Nanobody substitutions against an SCP2 domain-containing protein

The target is an SCP2 domain-containing protein from Alphaproteobacteria.

Target sequence: MKIDEIIEAAQARENDLKLLNHTVLFDLEEDGKILMDASGDDLKITLNPPNDEAETTLILSKENMEELITGELSPMVAFTMGKVKVLGSKGVALKLSGLLEN

Starting nanobody, numbered sequentially along the chain: EVQLVESGGGVVQPGGSLRLSCAASGSSLEHMTIYWYRQAAGIERELIATIQISGDPDYVDSVKGRFTISRDNSENTMYLQMNSLRAEDTGLYYCAAEKKRKYYTVNYWGQGTLVTVSS

Structure prediction before any mutation:
Amino acid sequence: MKIDEIIEAAQARENDLKLLNHTVLFDLEEDGKILMDASGDDLKITLNPPNDEAETTLILSKENMEELITGELSPMVAFTMGKVKVLGSKGVALKLSGLLEN
Amino acid sequence: EVQLVESGGGVVQPGGSLRLSCAASGSSLEHMTIYWYRQAAGIERELIATIQISGDPDYVDSVKGRFTISRDNSENTMYLQMNSLRAEDTGLYYCAAEKKRKYYTVNYWGQGTLVTVSS
């Protein structure tokens, strides 16, 4: 998927993802950064935000993010096999994992 | 997709002036909000000036009256005129353009141009 298609797939899951009640940065390395702000009433997504202001950062490939959003990659497998590195709150990352598995 | 390239940075004495340019390719800046950010060593990138699609400029207090942001749509280029420079203005200056999509916002960034204000 292209990065904007991945974002649109995440936005299609807004009703689940907005329950996170936190802000997460997806650091896709050379493919850019996606800020997912679920702290308010709506899910707000910014591609390549001016600052990396997030409680939790997930470092992963674009392809792994695609597979997480589509459900093809289990979050537990991704964390266990080192496909995702978590900086900051592991509790927020765990909550996000549960929301992605709906 | 928009590509941005900054130029015009350099070393200047306090009280001096510099004009930064940001040339865009790929798409027109005419329908985007444009920004200048700066980043001093060890701190977060800070917004210093913006110009809305409507053409209205706005500035943070620390640069107001000294800096002027502008856009030349015929050259697809934005500018930052910096006057009365101070040591605290030293930093890496980035231009940016913001495009709102239906469900998300995308920012396009230049590589940055270094401004050093020292005697």
């Amino acid at each position: 998927m292209k990065i904007d298609e991945i974002i649109e797939a995440a936005q299609a899951r807004e009703n689940d993802l907005k329950l996170l009640n936190h802000t997460v940065l997806f650091d896709l390395e050379e493919d850019g950064k996606i800020l997912m702000d679920a702290s308010g009433d709506d899910l707000k997504i910014t591609l390549n935000p001016p600052n990396d202001e997030a409680e939790t950062t997930l470092i992963l490939s674009k392809e792994n993010m695609e597979e997480l959003i589509t459900g093809e990659l289990s979050p537990m497998v991704a964390f266990t096999m080192g496909k995702v590195k978590v900086l900051g709150s592991k509790g927020v990352a765990l909550k996000l994992s549960g929301l992605l598995e709906n | 997709e928009v590509q941005l390239v900054e130029s015009g940075g350099g070393v200047v004495q306090p009280g001096g002036s510099l004009r930064l340019s940001c040339a865009a390719s790929g798409s027109s800046l005419e329908h985007m909000t444009i920004y200048w950010y700066r980043q001093a060593a060890g701190i977060e990138r800070e917004l210093i000036a913006t110009i809305q699609i409507s053409g209205d400029p706005d500035y943070v207090d620390s640069v107001k009256g000294r800096f002027t942001i502008s856009r030349d749509n015929s050259e697809n280029t934005m500018y930052l005129q910096m006057n009365s420079l101070r040591a605290e203005d030293t930093g890496l200056y980035y231009c940016a353009a913001e495009k709102k999509r239906k469900y998300y916002t995308v920012n396009y960034w230049g590589q940055g141009t270094l401004v050093t204000v020292s005697s």

All structures and binding effects here are computed predictions, not laboratory measurements.

Problem 1. If the R101→G + V106→N variant were built, would it outbind the baseline, meaning the best design so far?

Solution. Probably not; it is predicted to fall far short. In the binder's CDR3, glycine removes a salt bridge to target D4, and polar asparagine replaces a valine resting against target L47. The variant cannot be placed reliably, and either substitution could be responsible.

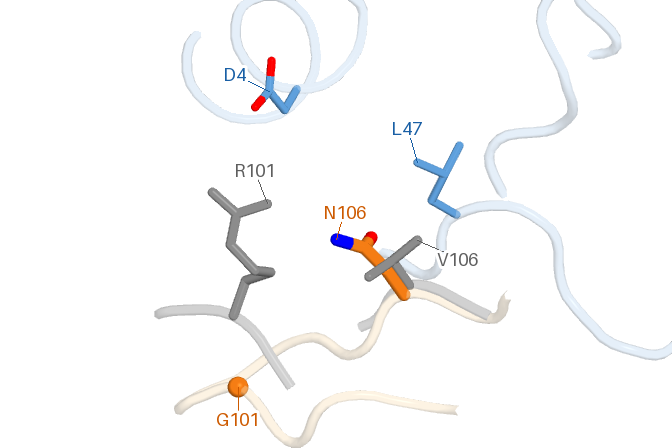
R101→G + V106→N is overlaid on the earlier pose, with old side chains gray, new ones orange, and target D4 and L47 blue. Throughout, dashed lines are the polar contacts of just the one model drawn; some don't hold up in repeat predictions, and the text doesn't count them.

Problem 2. Does the Y103→S + T105→M + N107→R variant bind more tightly than the baseline?

Solution. No; predicted binding is far weaker. In the baseline's CDR3, Y103 touches target Q11, while T105 and N107 pair their backbones with the target strand carrying I45 and L47. Losing a ring and adding long side chains may disturb that pairing, but the variant has no dependable pose.

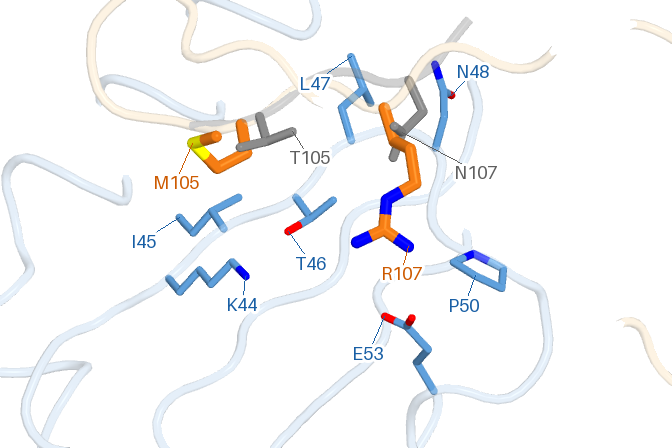
N107→R + T105→M is shown near target I45, T46, L47, N48 and P50.

Problem 3. How does V106→A + N107→F fare against the baseline?

Solution. It is predicted to fare better and becomes the baseline. Binder A106 still reaches target L47. F107 keeps the backbone hydrogen bond to that leucine and trades a hydrogen bond to target N48 for packing against T46 and P50. Elsewhere, binder Y103 gains a backbone hydrogen bond to target Q11, and framework R45 loses one to target N51. A ring against proline plausibly helps, though neither substitution is tested alone.

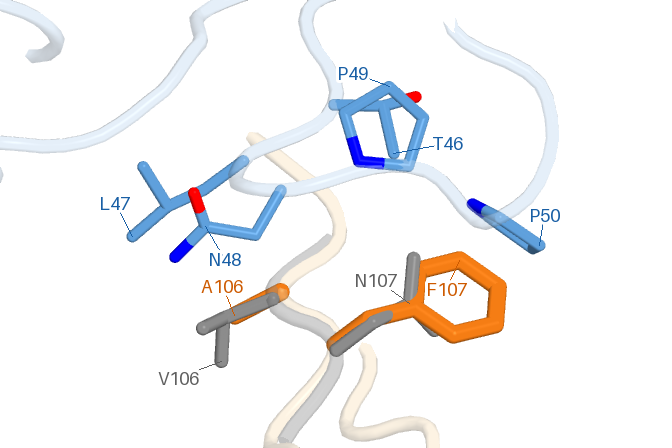
N107→F + V106→A is shown beside target T46 through P50.

Problem 4. Would H31→S + F107→W make the binder better?

Solution. Probably, yes, and both substitutions carry forward. Binder position 31, in CDR1, makes no lasting contact either way. W107 keeps the backbone bond to target L47 and lies against the target loop of N48, P49 and P50. Its broader ring may cover those prolines better, although S31 could also contribute.

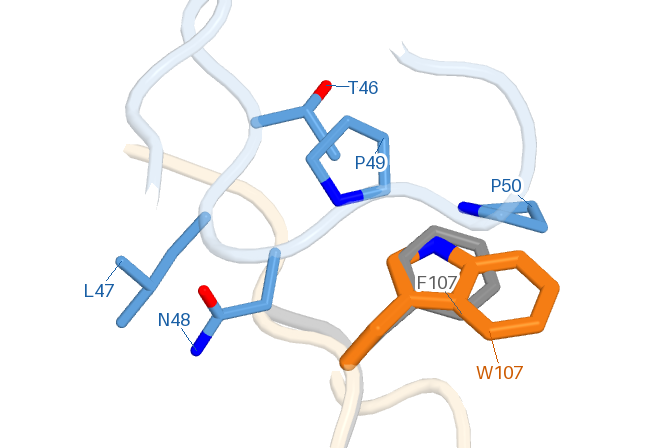
F107→W is shown beside target T46 through P50.

Problem 5. How does P57→I + W107→N stack up against the baseline?

Solution. It is predicted to be far behind. Binder position 57, in CDR2, has no steady contact. N107 hydrogen-bonds to the backbone of target L47 and N48 but gives up both prolines, and binder T105 loses its packing on target T46. Framework E44 and R45 pick up target N51, yet the added polar contacts seem a poor exchange for the ring.

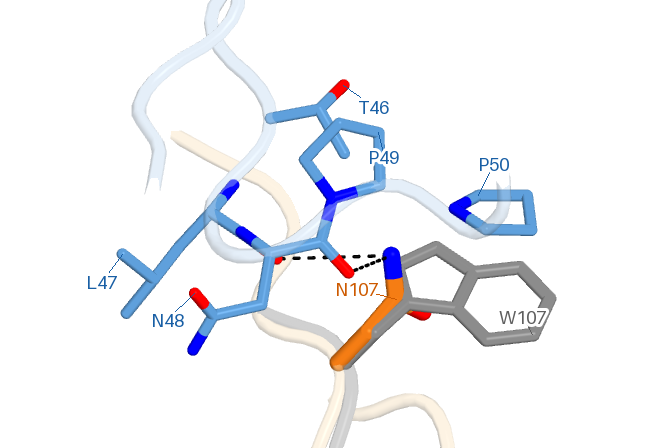
W107→N is shown with target T46 through P50.

Problem 6. If built, would L29→I + T105→S + W107→F beat the baseline?

Solution. Probably not; it is expected to fall short. The backbone pairing survives, but binder S105, lacking threonine's methyl group, stops packing against target T46. F107 touches target T46 and P50 but leaves N48 and P49. Either loss could matter, while binder position 29, in CDR1, makes no lasting contact.

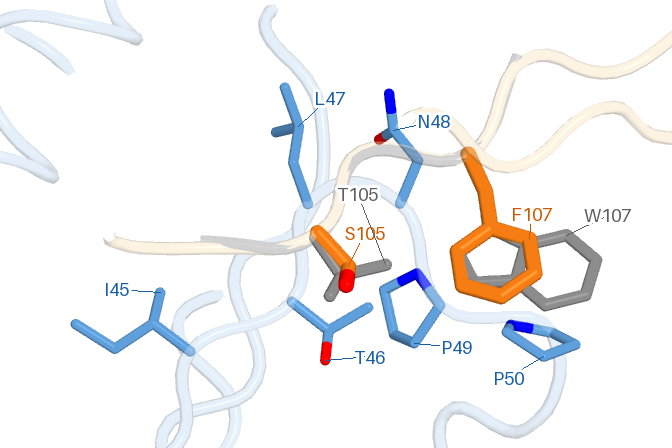
W107→F + T105→S is shown along target I45 through P50.

Problem 7. Does Y104→N + T105→V + W107→L bind more tightly than the baseline?

Solution. No; modelled binding is much weaker, with no reliable placement. In the baseline's CDR3, Y104 nestles between the target's helix (D4, I7) and strand (I45, L47). Small, polar asparagine seems ill suited to that largely hydrophobic patch, and the binder loses its ring at 107 as well.

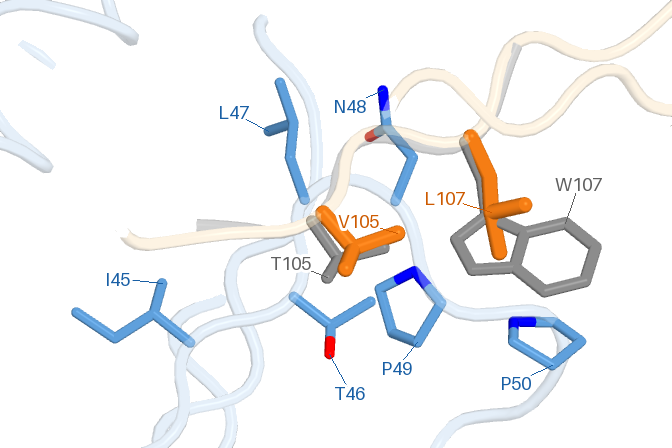
W107→L + T105→V is shown along target I45 through P50.

Problem 8. How does Y103→K + T105→N fare against the baseline?

Solution. It fares worse in the prediction. Binder K103 holds on to target Q11 but loses the tyrosine's packing on E8, and forms no salt bridge with that glutamate. N105 keeps the strand pairing but loses its packing on target T46. Backbone bonds alone appear insufficient.

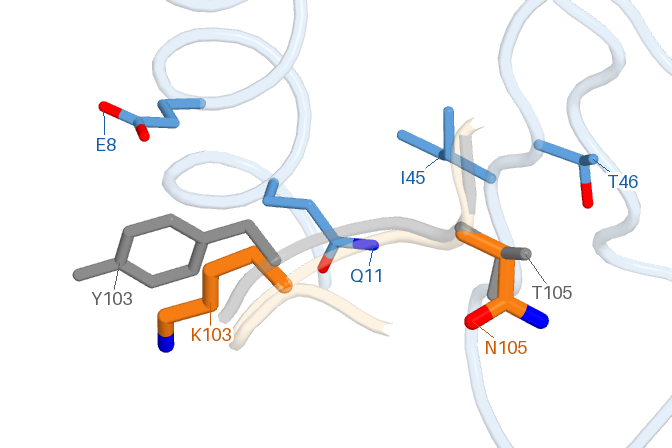
T105→N + Y103→K is shown with target E8, Q11, I45 and T46.

Problem 9. Would Y104→H + T105→H make the binder better?

Solution. Probably not; it looks far worse, and its pose is uncertain. At binder position 104, histidine is smaller and more polar than the tyrosine lying against target I7, I45 and L47. At 105 it replaces a branched residue that favors strands. Either could explain the drop.

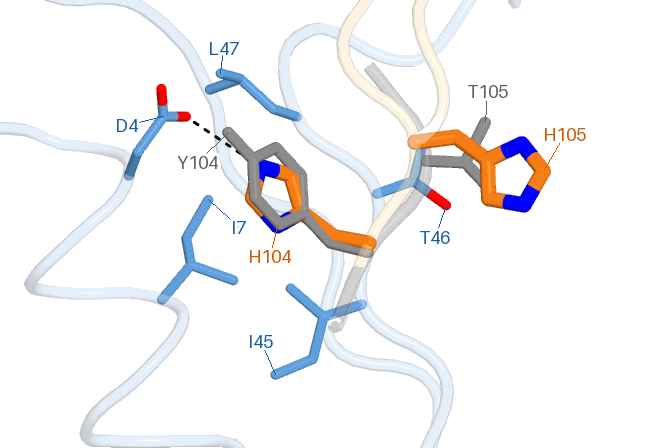
Y104→H + T105→H is shown with target D4, I7, I45, T46 and L47.

Problem 10. How does Y103→F + W107→N stack up against the baseline?

Solution. It is computed to be well behind. Binder F103 touches target Q11 but loses the hydrogen bond there and the contact with E8. As in round 5, N107 abandons the target prolines and binder T105 stops packing on target T46. Framework E44 gains contact with target N51, apparently too little to compensate.

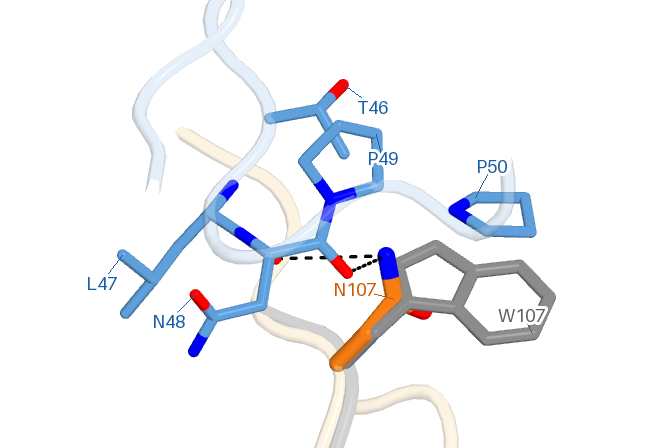
W107→N is shown next to target T46 through P50.

Problem 11. If built, would I34→M + P57→I + Y103→L beat the baseline?

Solution. Most likely, yes, and it becomes the baseline. Binder L103 preserves the packing on target E8 and Q11 and the backbone hydrogen bond to Q11, so a ring seems unnecessary here. Binder positions 34 (CDR1) and 57 (CDR2) make no steady contact. The contacts do not explain the gain, and no single substitution can be credited.

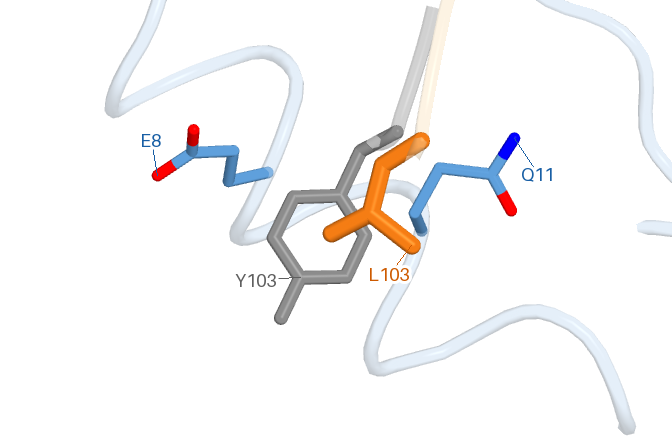
Y103→L is shown with target E8 and Q11.

Problem 12. Does D56→S + W107→N bind more tightly than the baseline?

Solution. No; predicted binding is far weaker. Binder position 56, in CDR2, has no lasting contact. N107 hydrogen-bonds to target L47, but the binder's packing at 107 on target N48, P49 and P50 disappears, as does that of T105 on target T46. Framework E44 again gains target N51. Large drops alongside three different substitutions point to W107→N as the common cause.

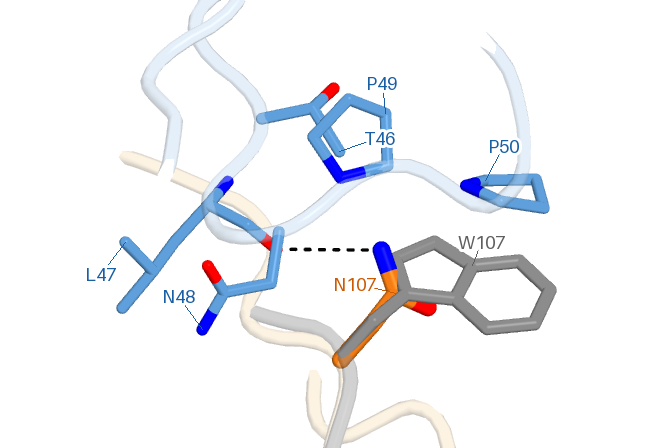
W107→N is shown near target T46 through P50.

Problem 13. How does L103→I + Y104→F fare against the baseline?

Solution. It is expected to fare worse. Binder I103 still touches target Q11 but loses the hydrogen bond to it and the packing on E8. F104 retains the hydrophobic patch but no longer reaches target D4. Isoleucine's earlier branching, the missing hydroxyl, or both may be responsible.

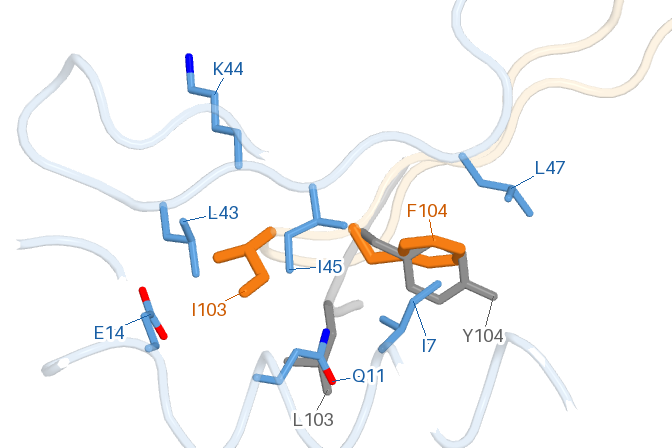
Y104→F + L103→I is shown near target I7, Q11, I45 and L47.

Problem 14. Would T105→H + W107→E make the binder better?

Solution. Probably not; it looks much worse, and no trustworthy complex emerges. The binder gives up the threonine that meets target T46 and the ring covering P49 and P50. Charged glutamate is presumably a poor partner for nonpolar prolines.

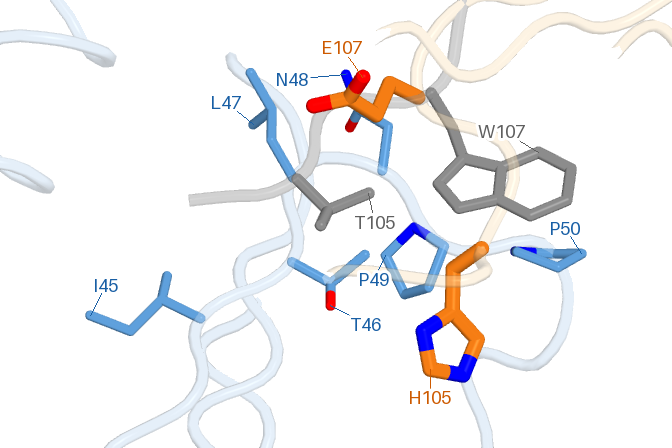
W107→E + T105→H is overlaid on the earlier pose beside target I45 through P50.

Problem 15. How does T105→A + A106→D + W107→Y stack up against the baseline?

Solution. It is predicted to trail far behind, without a settled pose. Binder position 107 stays aromatic, but alanine shortens the side chain facing target T46, and aspartate puts a charge where the binder meets hydrophobic target L47. Their separate costs are unknown.

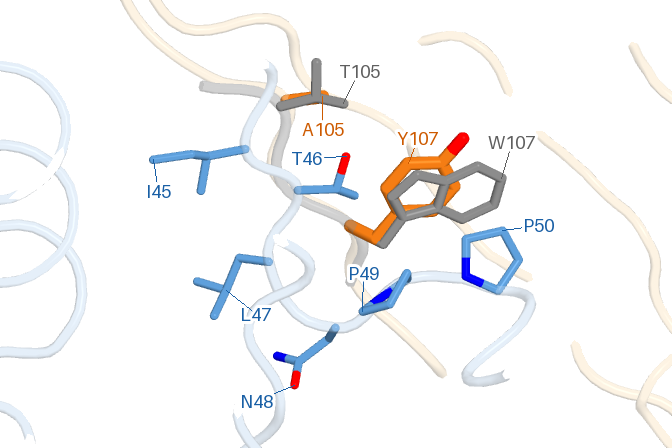
W107→Y + T105→A is shown along target I45 through P50.

Problem 16. If built, would L103→P + Y104→T + A106→V beat the baseline?

Solution. Probably not; it is predicted to fall far short and cannot be docked convincingly. Proline constrains the binder's backbone near target Q11, and threonine is probably too short to span target I7, I45 and L47. V106 is less suspect, since it contacts target L47 in the starting design.

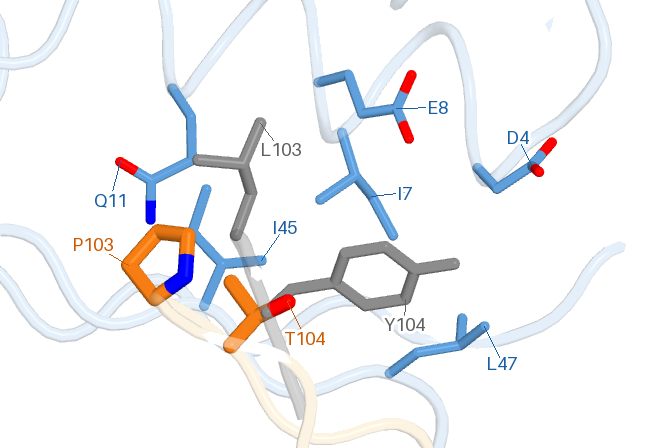
Y104→T + L103→P is overlaid on the earlier pose with target D4, I7, E8, Q11, I45 and L47.

Problem 17. Does L103→I + Y104→F + T105→S bind more tightly than the baseline?

Solution. No; computed binding is far weaker. Binder I103 gains contact with target E14 and a backbone bond to I45, but the losses of round 13 recur, and S105 gives up packing on target T46. Only T105→S separates these two rounds, so the steeper drop suggests that threonine's methyl group matters.

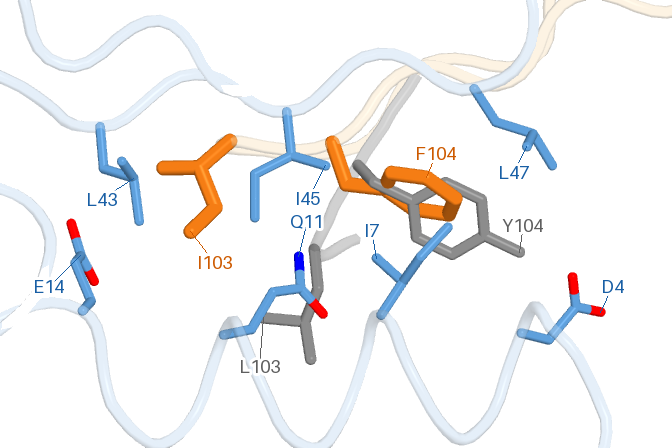
Y104→F + L103→I is shown near target D4, I7, Q11, E14, I45 and L47.

The best design overall comes from round 11 and is predicted to bind far better than the start, with a confidently modelled interface. It carries H31→S + I34→M + P57→I + Y103→L + V106→A + N107→W.

Final sequence: EVQLVESGGGVVQPGGSLRLSCAASGSSLESMTMYWYRQAAGIERELIATIQISGDIDYVDSVKGRFTISRDNSENTMYLQMNSLRAEDTGLYYCAAEKKRKLYTAWYWGQGTLVTVSS

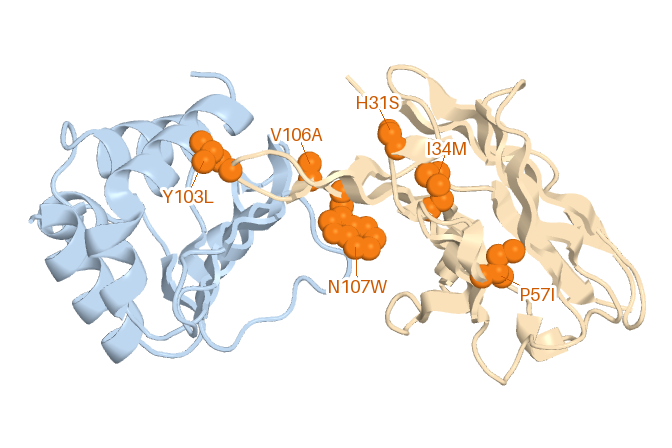
The final complex shows the target in pale blue and the binder in pale orange, with substituted side chains as orange spheres.

The predictions favor a binder whose CDR3 pairs its backbone, at 105 and 107, with target I45 and L47 and surrounds those bonds with close packing. Binder position 103 suits leucine or tyrosine against target E8 and Q11, and 104 suits tyrosine across target D4, I7, I45 and L47. Threonine is preferred at 105 beside target T46, a small nonpolar residue at 106 against target L47, and tryptophan at 107 over target P49 and P50. Framework Y37 and W109 add packing on target P50.

The predictions disfavor asparagine in place of that tryptophan and serine in place of that threonine. Smaller polar residues at binder position 104 and charges at 106 or 107 also look best avoided, although they appear only alongside other substitutions.